# A minibinder on the exposed strand of prefoldin subunit beta

The starting design was an 89-residue minibinder that laid its third strand alongside a strand of its target, prefoldin subunit beta.

Target sequence: MSGEEISPQLQDQINRLQQARAQLQMISQQRQQVEIQLKETEEALKEIEAVTEKTPIYKSIGALLIKTKGKSDIKKELASTKESLELRKTTLEKQEGRSRERLTELQSKVESSLKLAGGTGPLNG

Starting binder: MSAAERRRRRVEAYLRFAEESRDDPFYHAAAVVAARVVADPEYRRRGGVQRFELGDVEVTFIFLRGEDGEDDDGELPRVVARPLDDDDQ

Here is the predicted structure of the unmutated complex.
Amino acid sequence: MSGEEISPQLQDQINRLQQARAQLQMISQQRQQVEIQLKETEEALKEIEAVTEKTPIYKSIGALLIKTKGKSDIKKELASTKESLELRKTTLEKQEGRSRERLTELQSKVESSLKLAGGTGPLNG
Amino acid sequence: MSAAERRRRRVEAYLRFAEESRDDPFYHAAAVVAARVVADPEYRRRGGVQRFELGDVEVTFIFLRGEDGEDDDGELPRVVARPLDDDDQ
């Protein structure tokens, strides 16, 4: 290993670090989308609670606009959707936590390898 | 079939339903607003609760973003139609 070039082992560590960053970003984006969907579902439940059993509620299915059975049916459907999204959110939060821990470990490993190779400051950027 | 062609078909269907249902003001308003909303190619990304007024009817679109994203062949927004002065319930 030359003093001016990155060793194959250090390059492998940097590649793994970049892969871990990309993975964390992907999981974080998925979690954010689930949080938006959950907020939208909660807002929908609030709107549906404000109407009466007589209020006409329609569903758009493909090219059809179909009258539903009403408030009761739609509330049940939205509550089920909310429960599914809450479970998905919890799963993604756990995955995000693990991915963040792995990223932190790889960052430390690369910084240590850089200090052993040359004794300069931490990796930028 | 492309997503744009699917959207165009849906708009055409909703406009036809609106024309055929002029004697049902709630369904008519829901169909007219649905055509307007779906005609926008970005409607699925806006999400949330959106309100529209058409004559004496308030139409509330409740957007639940689809699980598969780009295609909207699955469950689509719920549409609530009610009178604007519906405080005598």

Binder Pro77, Val79 and Ala81 paired backbone to backbone with target Ser60, Tyr58 and Pro56. The binder's first two helices covered that strand and the hairpin it leads into, while binder Arg51 and Arg65 formed salt bridges with Glu47 and Glu40 on a target helix. All structures and effects described here are computed predictions, plausible but untested by experiment.

Each round made one or more swaps in the reference, the best design up to that point.

## The paired strand and the tail

Round 1 tried V80E, which ranked far worse. Binder Val80 had rested on target Ile57, and with glutamate there the model found no reliable pose. Burying a charge against a hydrophobic side chain was the likely cost.

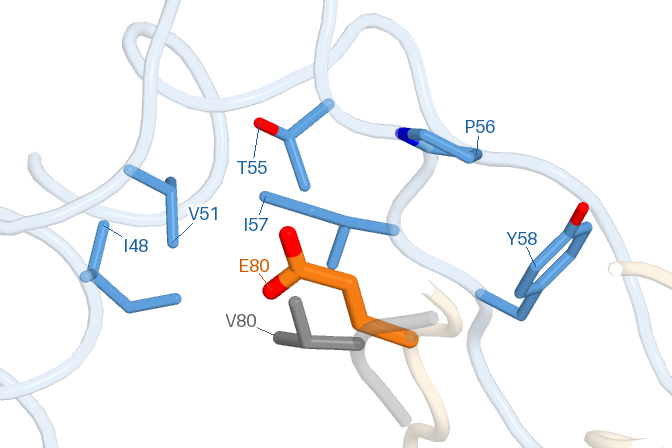
V80E overlaid on the earlier pose, with the old side chain gray, the new one orange, and target residues including Ile48, Val51 and Ile57 blue. Only one of the repeated predictions is pictured each time, with dashes for its possible hydrogen bonds; the description keeps to bonds found in a majority of the models.

In round 2, V79G sharply lowered predicted affinity. Binder Val79 had paired with target Tyr58, and the variant could not be placed with confidence. Glycine can make the same backbone hydrogen bonds, but its flexibility probably destabilized the strand.

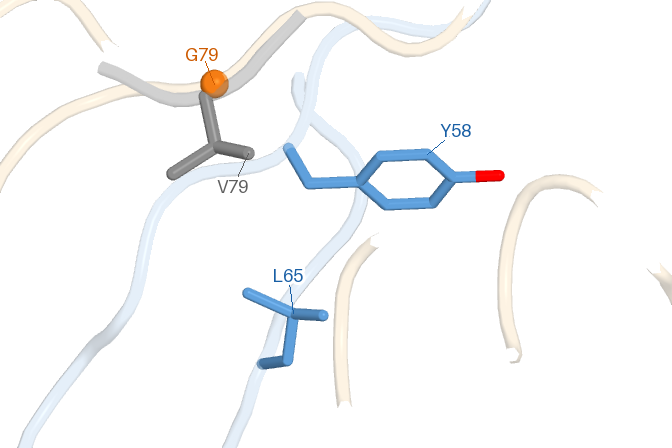
V79G beside target Tyr58 and Leu65.

Round 3, F26R/I62V/A81R, also ranked far worse. Binder Phe26 and Ala81 had both met target Pro56, and binder Ile62 had lain against target Ala44 and Ile48. No dependable pose remained, and the blame could not be divided among the swaps.

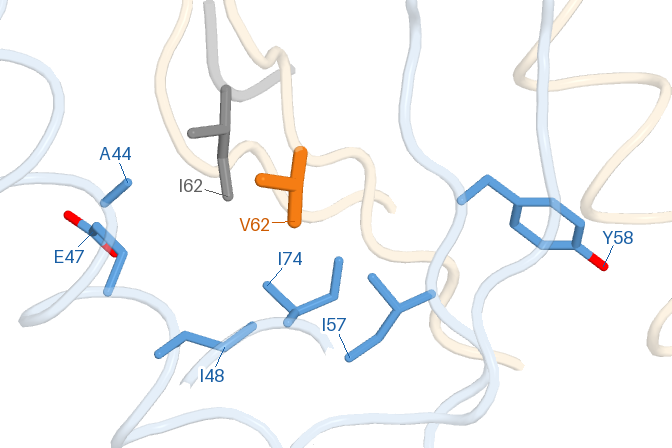
I62V near target Ala44, Glu47 and Ile48.

Q89T, in round 4, left the ranking about the same. The binder's terminal glutamine had only grazed target Thr52, and threonine held no lasting contact, so there was apparently little to lose. The starting design remained the reference.

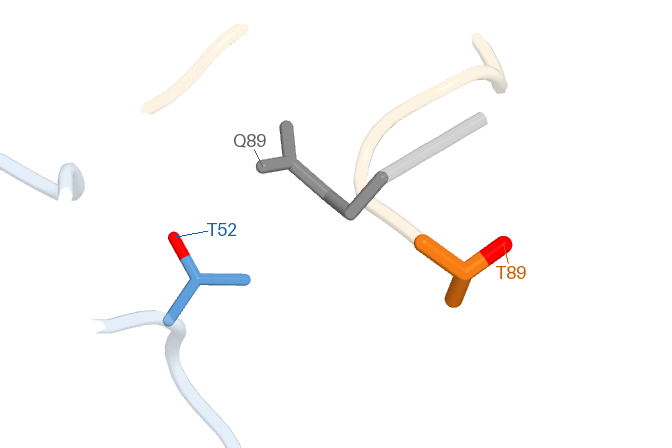
Q89T near target Thr52.

## The second helix, the loop and the strand ends

Round 5 made Y27F, and predicted affinity rose. Binder Phe27 kept the backbone hydrogen bond to target Tyr58 and the packing against target Tyr58 and Leu65, giving up the hydroxyl's bond to the Leu65 backbone. Elsewhere, binder Arg10, Ile62 and Pro77 gained packing. The hydroxyl may not have repaid the cost of shedding its water. Y27F was carried forward.

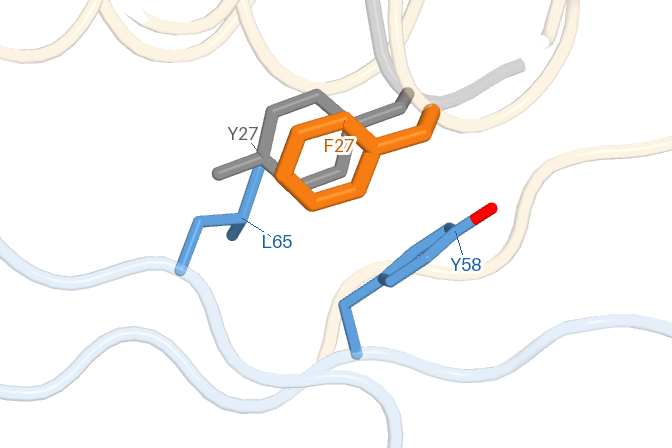
Y27F against target Tyr58 and Leu65.

With F26L/F27Y/R65F, round 6 ranked far below the new reference and gave no trustworthy pose. Besides undoing the previous swap, it changed the side chain on target Pro56 and removed binder Arg65's salt bridge to target Glu40. Phenylalanine seems a poor partner for that acid, though its effect was not isolated.

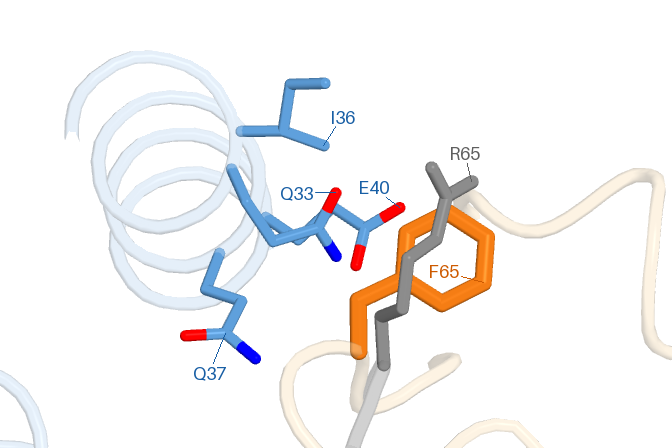
R65F overlaid on the earlier pose, near target Ile36, Gln37 and Glu40.

A81S lowered predicted affinity in round 7. Serine preserved the backbone pairing with target Pro56, but some packing was lost elsewhere, including that of binder Val79 on target Tyr58. The local contacts did not explain the drop.

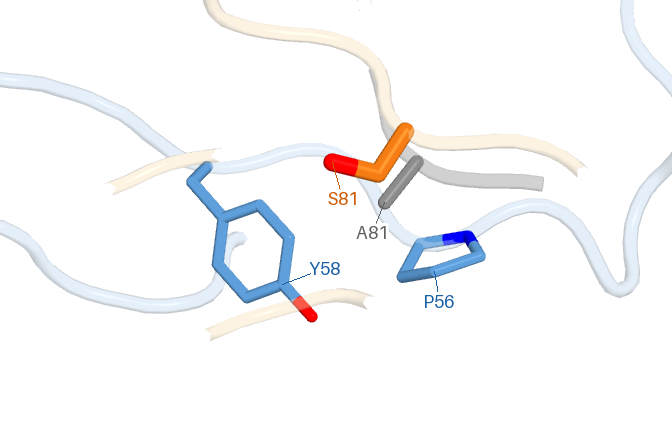
A81S beside target Pro56 and Tyr58.

Round 8 tested R65Y, which ranked worse. Tyrosine still hydrogen-bonded to target Glu40 and also reached target Gln37 and Thr81, but the salt bridge was gone. This suggests that a positive charge was worth more here than the new neutral contacts.

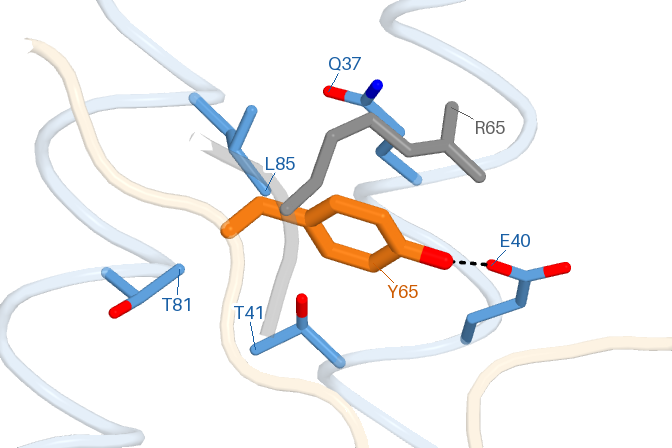
R65Y, with the old binder laid onto the new pose, near target Gln37, Glu40 and Thr81.

In round 9, P77A ranked better. Alanine lost proline's packing on target Ser60 but kept the backbone pairing, and binder Tyr14 gained packing on target Leu64. Proline restricts the backbone and lacks an amide hydrogen, so alanine may have let the strand sit more naturally. The reference now carried Y27F/P77A.

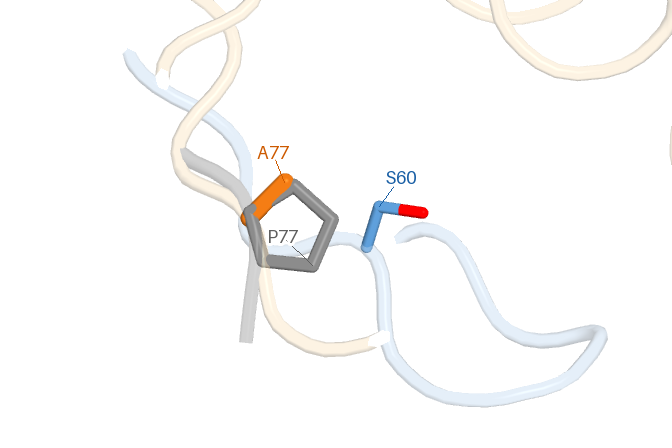
P77A opposite target Ser60.

Predicted affinity was far lower for round 10's L64A/R65N/A81N. The swaps shortened binder Leu64, which had leaned on target Leu78, removed the charge facing target Glu40, and put a polar side chain by target Pro56. Any of these might explain why no convincing pose emerged.

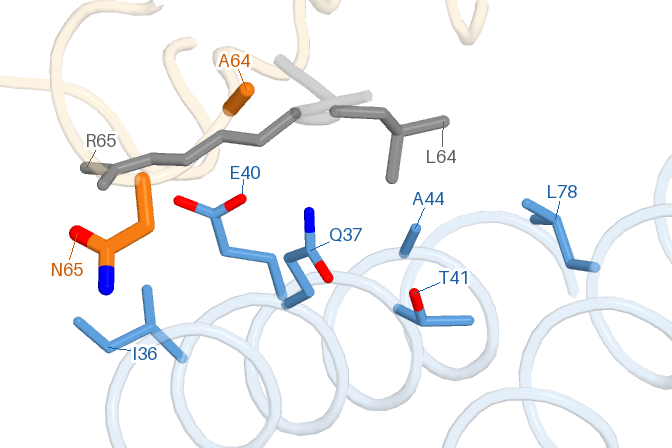
L64A/R65N overlaid on the earlier pose, near target Glu40, Ala44 and Leu78.

## Around the target hairpin

Round 11, F17L/F27Y/L76M, left predicted affinity essentially unchanged and was not kept. Binder Leu17 still touched target Leu64, and binder Tyr27 regained its bond to the target Leu65 backbone. Binder Met76 traded packing on target Lys59 and Ile61 for backbone pairing with Ser60. The other swaps may have offset the return to tyrosine.

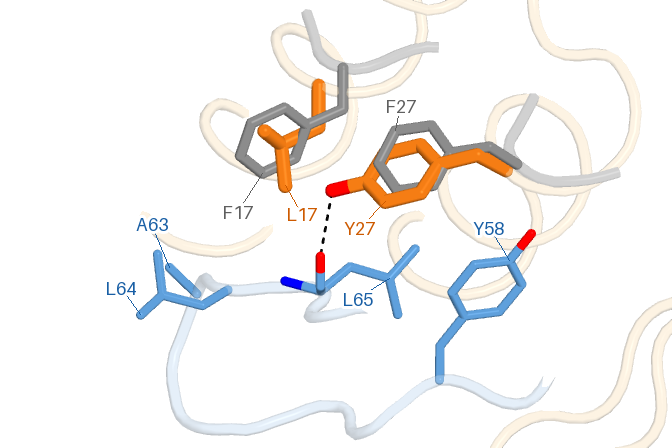
F27Y and F17L around target Tyr58, Leu64 and Leu65.

D68Q/R78N/V79I ranked about level in round 12, so the reference stood. Binder Arg78 had formed a salt bridge with target Glu77 while sitting near the like charge of target Lys59. Asparagine removed both attraction and repulsion, which perhaps cancelled. Binder Ile79 behaved like valine, and binder Gln68 only brushed target Gln33.

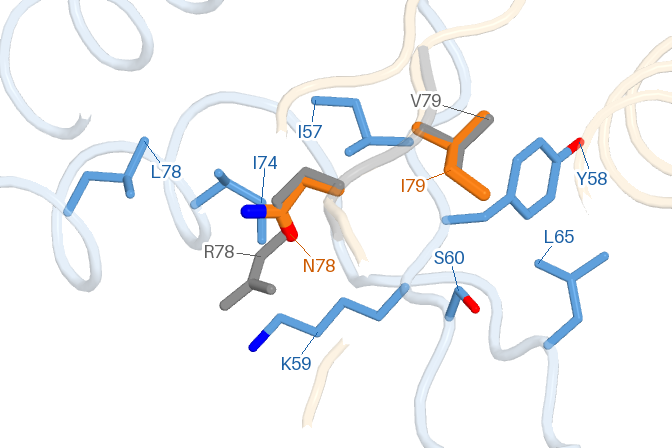
V79I and R78N near target Tyr58, Lys59, Ile74 and Leu78.

Round 13 introduced A30W, and predicted affinity fell steeply. Binder Ala30 had fitted against target Tyr58, whereas tryptophan reached target Ser60, Ala63, Leu64 and Leu65. Binder Arg10 and Tyr14 lost contacts in that same region, suggesting that the large ring crowded its neighbors.

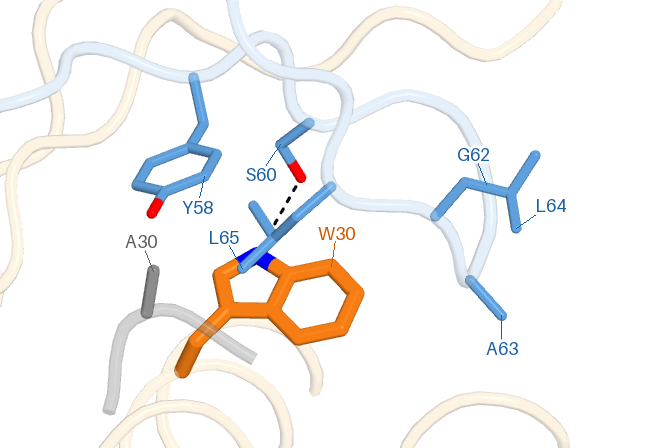
A30W among target Tyr58, Ser60, Ala63 and Leu65.

F26E/E53R/V79I made no real difference to the ranking in round 14 and was set aside. Binder Glu26 lay on target Pro56 as phenylalanine had, so a ring seemed unnecessary there. Binder Arg53 found no stable partner, and binder Ile79 kept its backbone pairing with target Tyr58 but lost the packing.

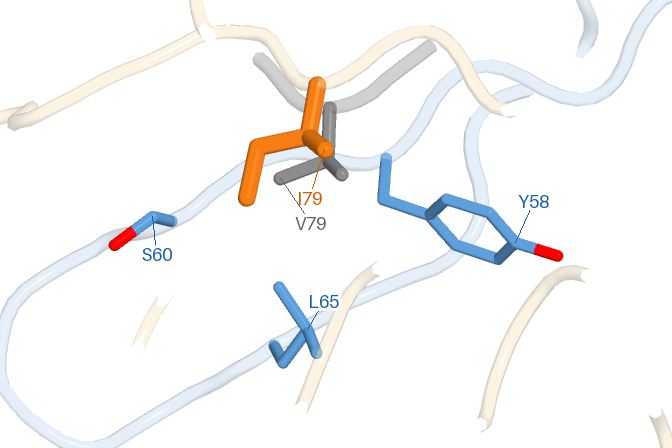
V79I beside target Tyr58, Ser60 and Leu65.

Round 15 combined Y14S/E75M/A81M and ranked worse. Binder Tyr14 had hydrogen-bonded to target Ser60 and the backbone of target Gly62 and Leu64, while serine merely touched that leucine. Binder Met81 rested on target Pro56 without the backbone pairing, and binder Met75 stayed peripheral. Either loss of hydrogen bonding could have been responsible.

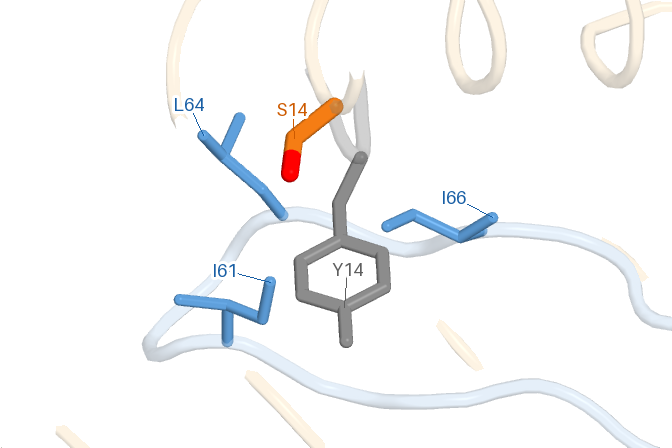
Y14S, with the old binder laid onto the new pose, near target Ile61, Leu64 and Ile66.

## The target helices and the hairpin turn

In round 16, F17L/F26E/R78L raised predicted affinity. Binder Leu78 gave up the salt bridge to target Glu77, escaped the repulsion from target Lys59, and settled against target Ile48, Ile74 and Leu78. Binder Leu17 made only glancing contact, Glu26 stayed on target Pro56, and binder Asp73 gained backbone pairing with target Gly62. Filling the hydrophobic patch is a plausible explanation, since asparagine had removed the same charge in a round that brought no gain, but R78L was never tested alone. All three swaps entered the reference.

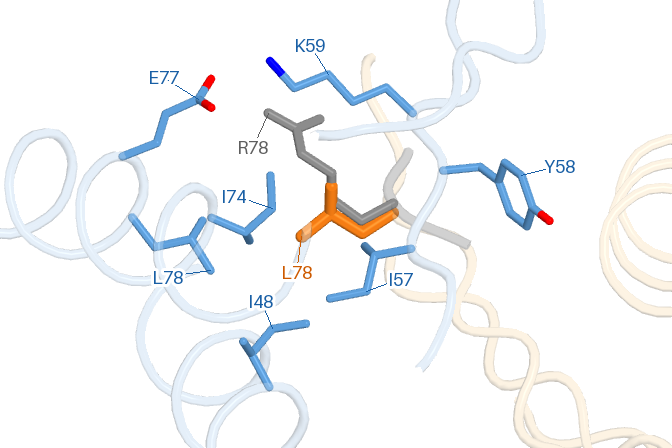
R78L among target Ile48, Lys59, Ile74, Glu77 and Leu78.

E26K/A31R/R65V ranked far worse in round 17, leaving no credible pose. It placed positive charges near target Pro56 and Leu65 and removed the salt bridge to target Glu40. The individual effects were unresolved, though every variant that replaced binder Arg65 ranked lower.

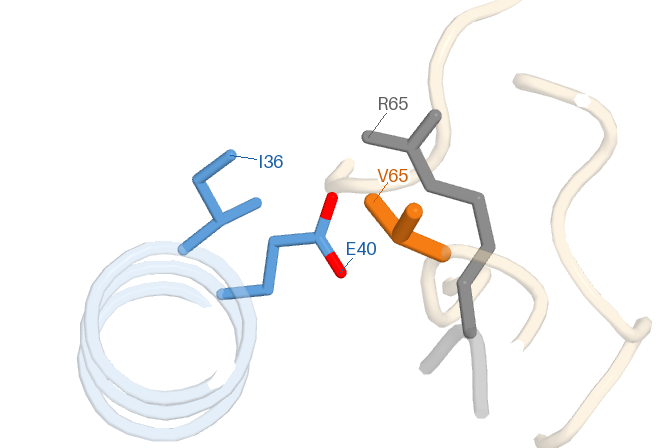
R65V near target Ile36 and Glu40.

Round 18, Y14F/R51W/D68K, had lower predicted affinity. Binder Phe14 stayed against target Ala63 but lacked tyrosine's hydrogen bonds to the hairpin. Binder Trp51 lost the salt bridge to target Glu47, and binder Lys68 lost touch with target Gln33. Each loss may have contributed.

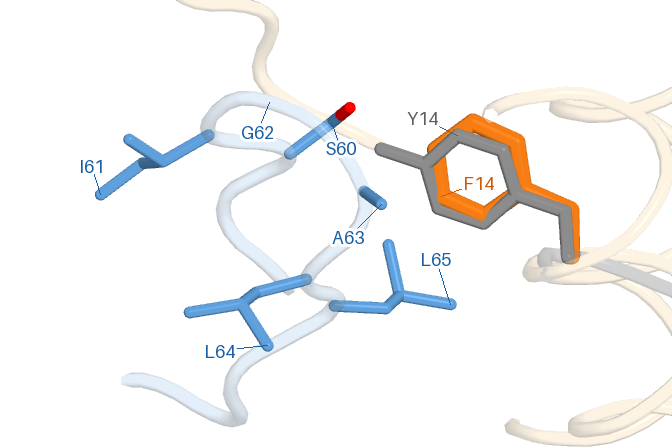
Y14F near target Ser60, Gly62, Ala63 and Leu64.

## The whole interface

The best design came from round 16 and carried F17L/F26E/Y27F/P77A/R78L. It ranked far better than the start, with a confidently predicted interface.

Final binder: MSAAERRRRRVEAYLRLAEESRDDPEFHAAAVVAARVVADPEYRRRGGVQRFELGDVEVTFIFLRGEDGEDDDGELALVVARPLDDDDQ

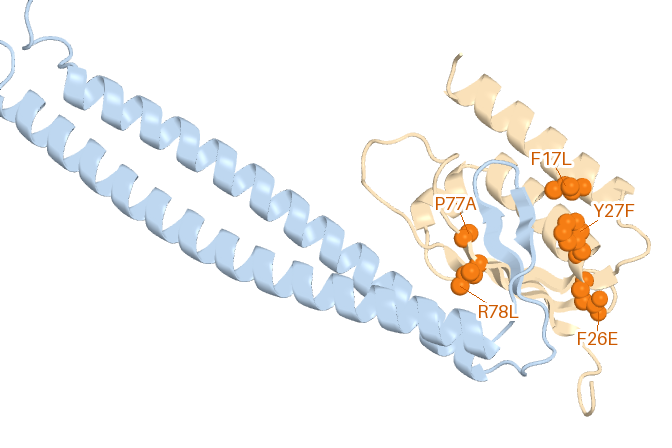
The final complex, with the target pale blue, the binder pale orange, and side chains that differ from the start as orange spheres.

The predictions favor a binder strand at positions 77 to 81 paired with target Pro56 to Ser60. Along it they prefer alanine over proline at 77, a beta-branched residue at 79, valine at 80 and alanine at 81. Leucine at 78 probably helps by reaching the hydrophobic faces of the target helices.

Over the hairpin, they favor phenylalanine at binder position 27, a small residue at 30 and, judging from combined swaps, a hydrogen-bonding tyrosine at 14. Positions 17 and 26 appear more tolerant. The target's acidic helix favors binder Arg65 opposite Glu40 and, less certainly, binder Arg51 opposite Glu47.

The predictions argue against glycine at binder position 79, an acid at 80, bulk at 30, polar or larger side chains at 81, and loss of the positive charge at 65.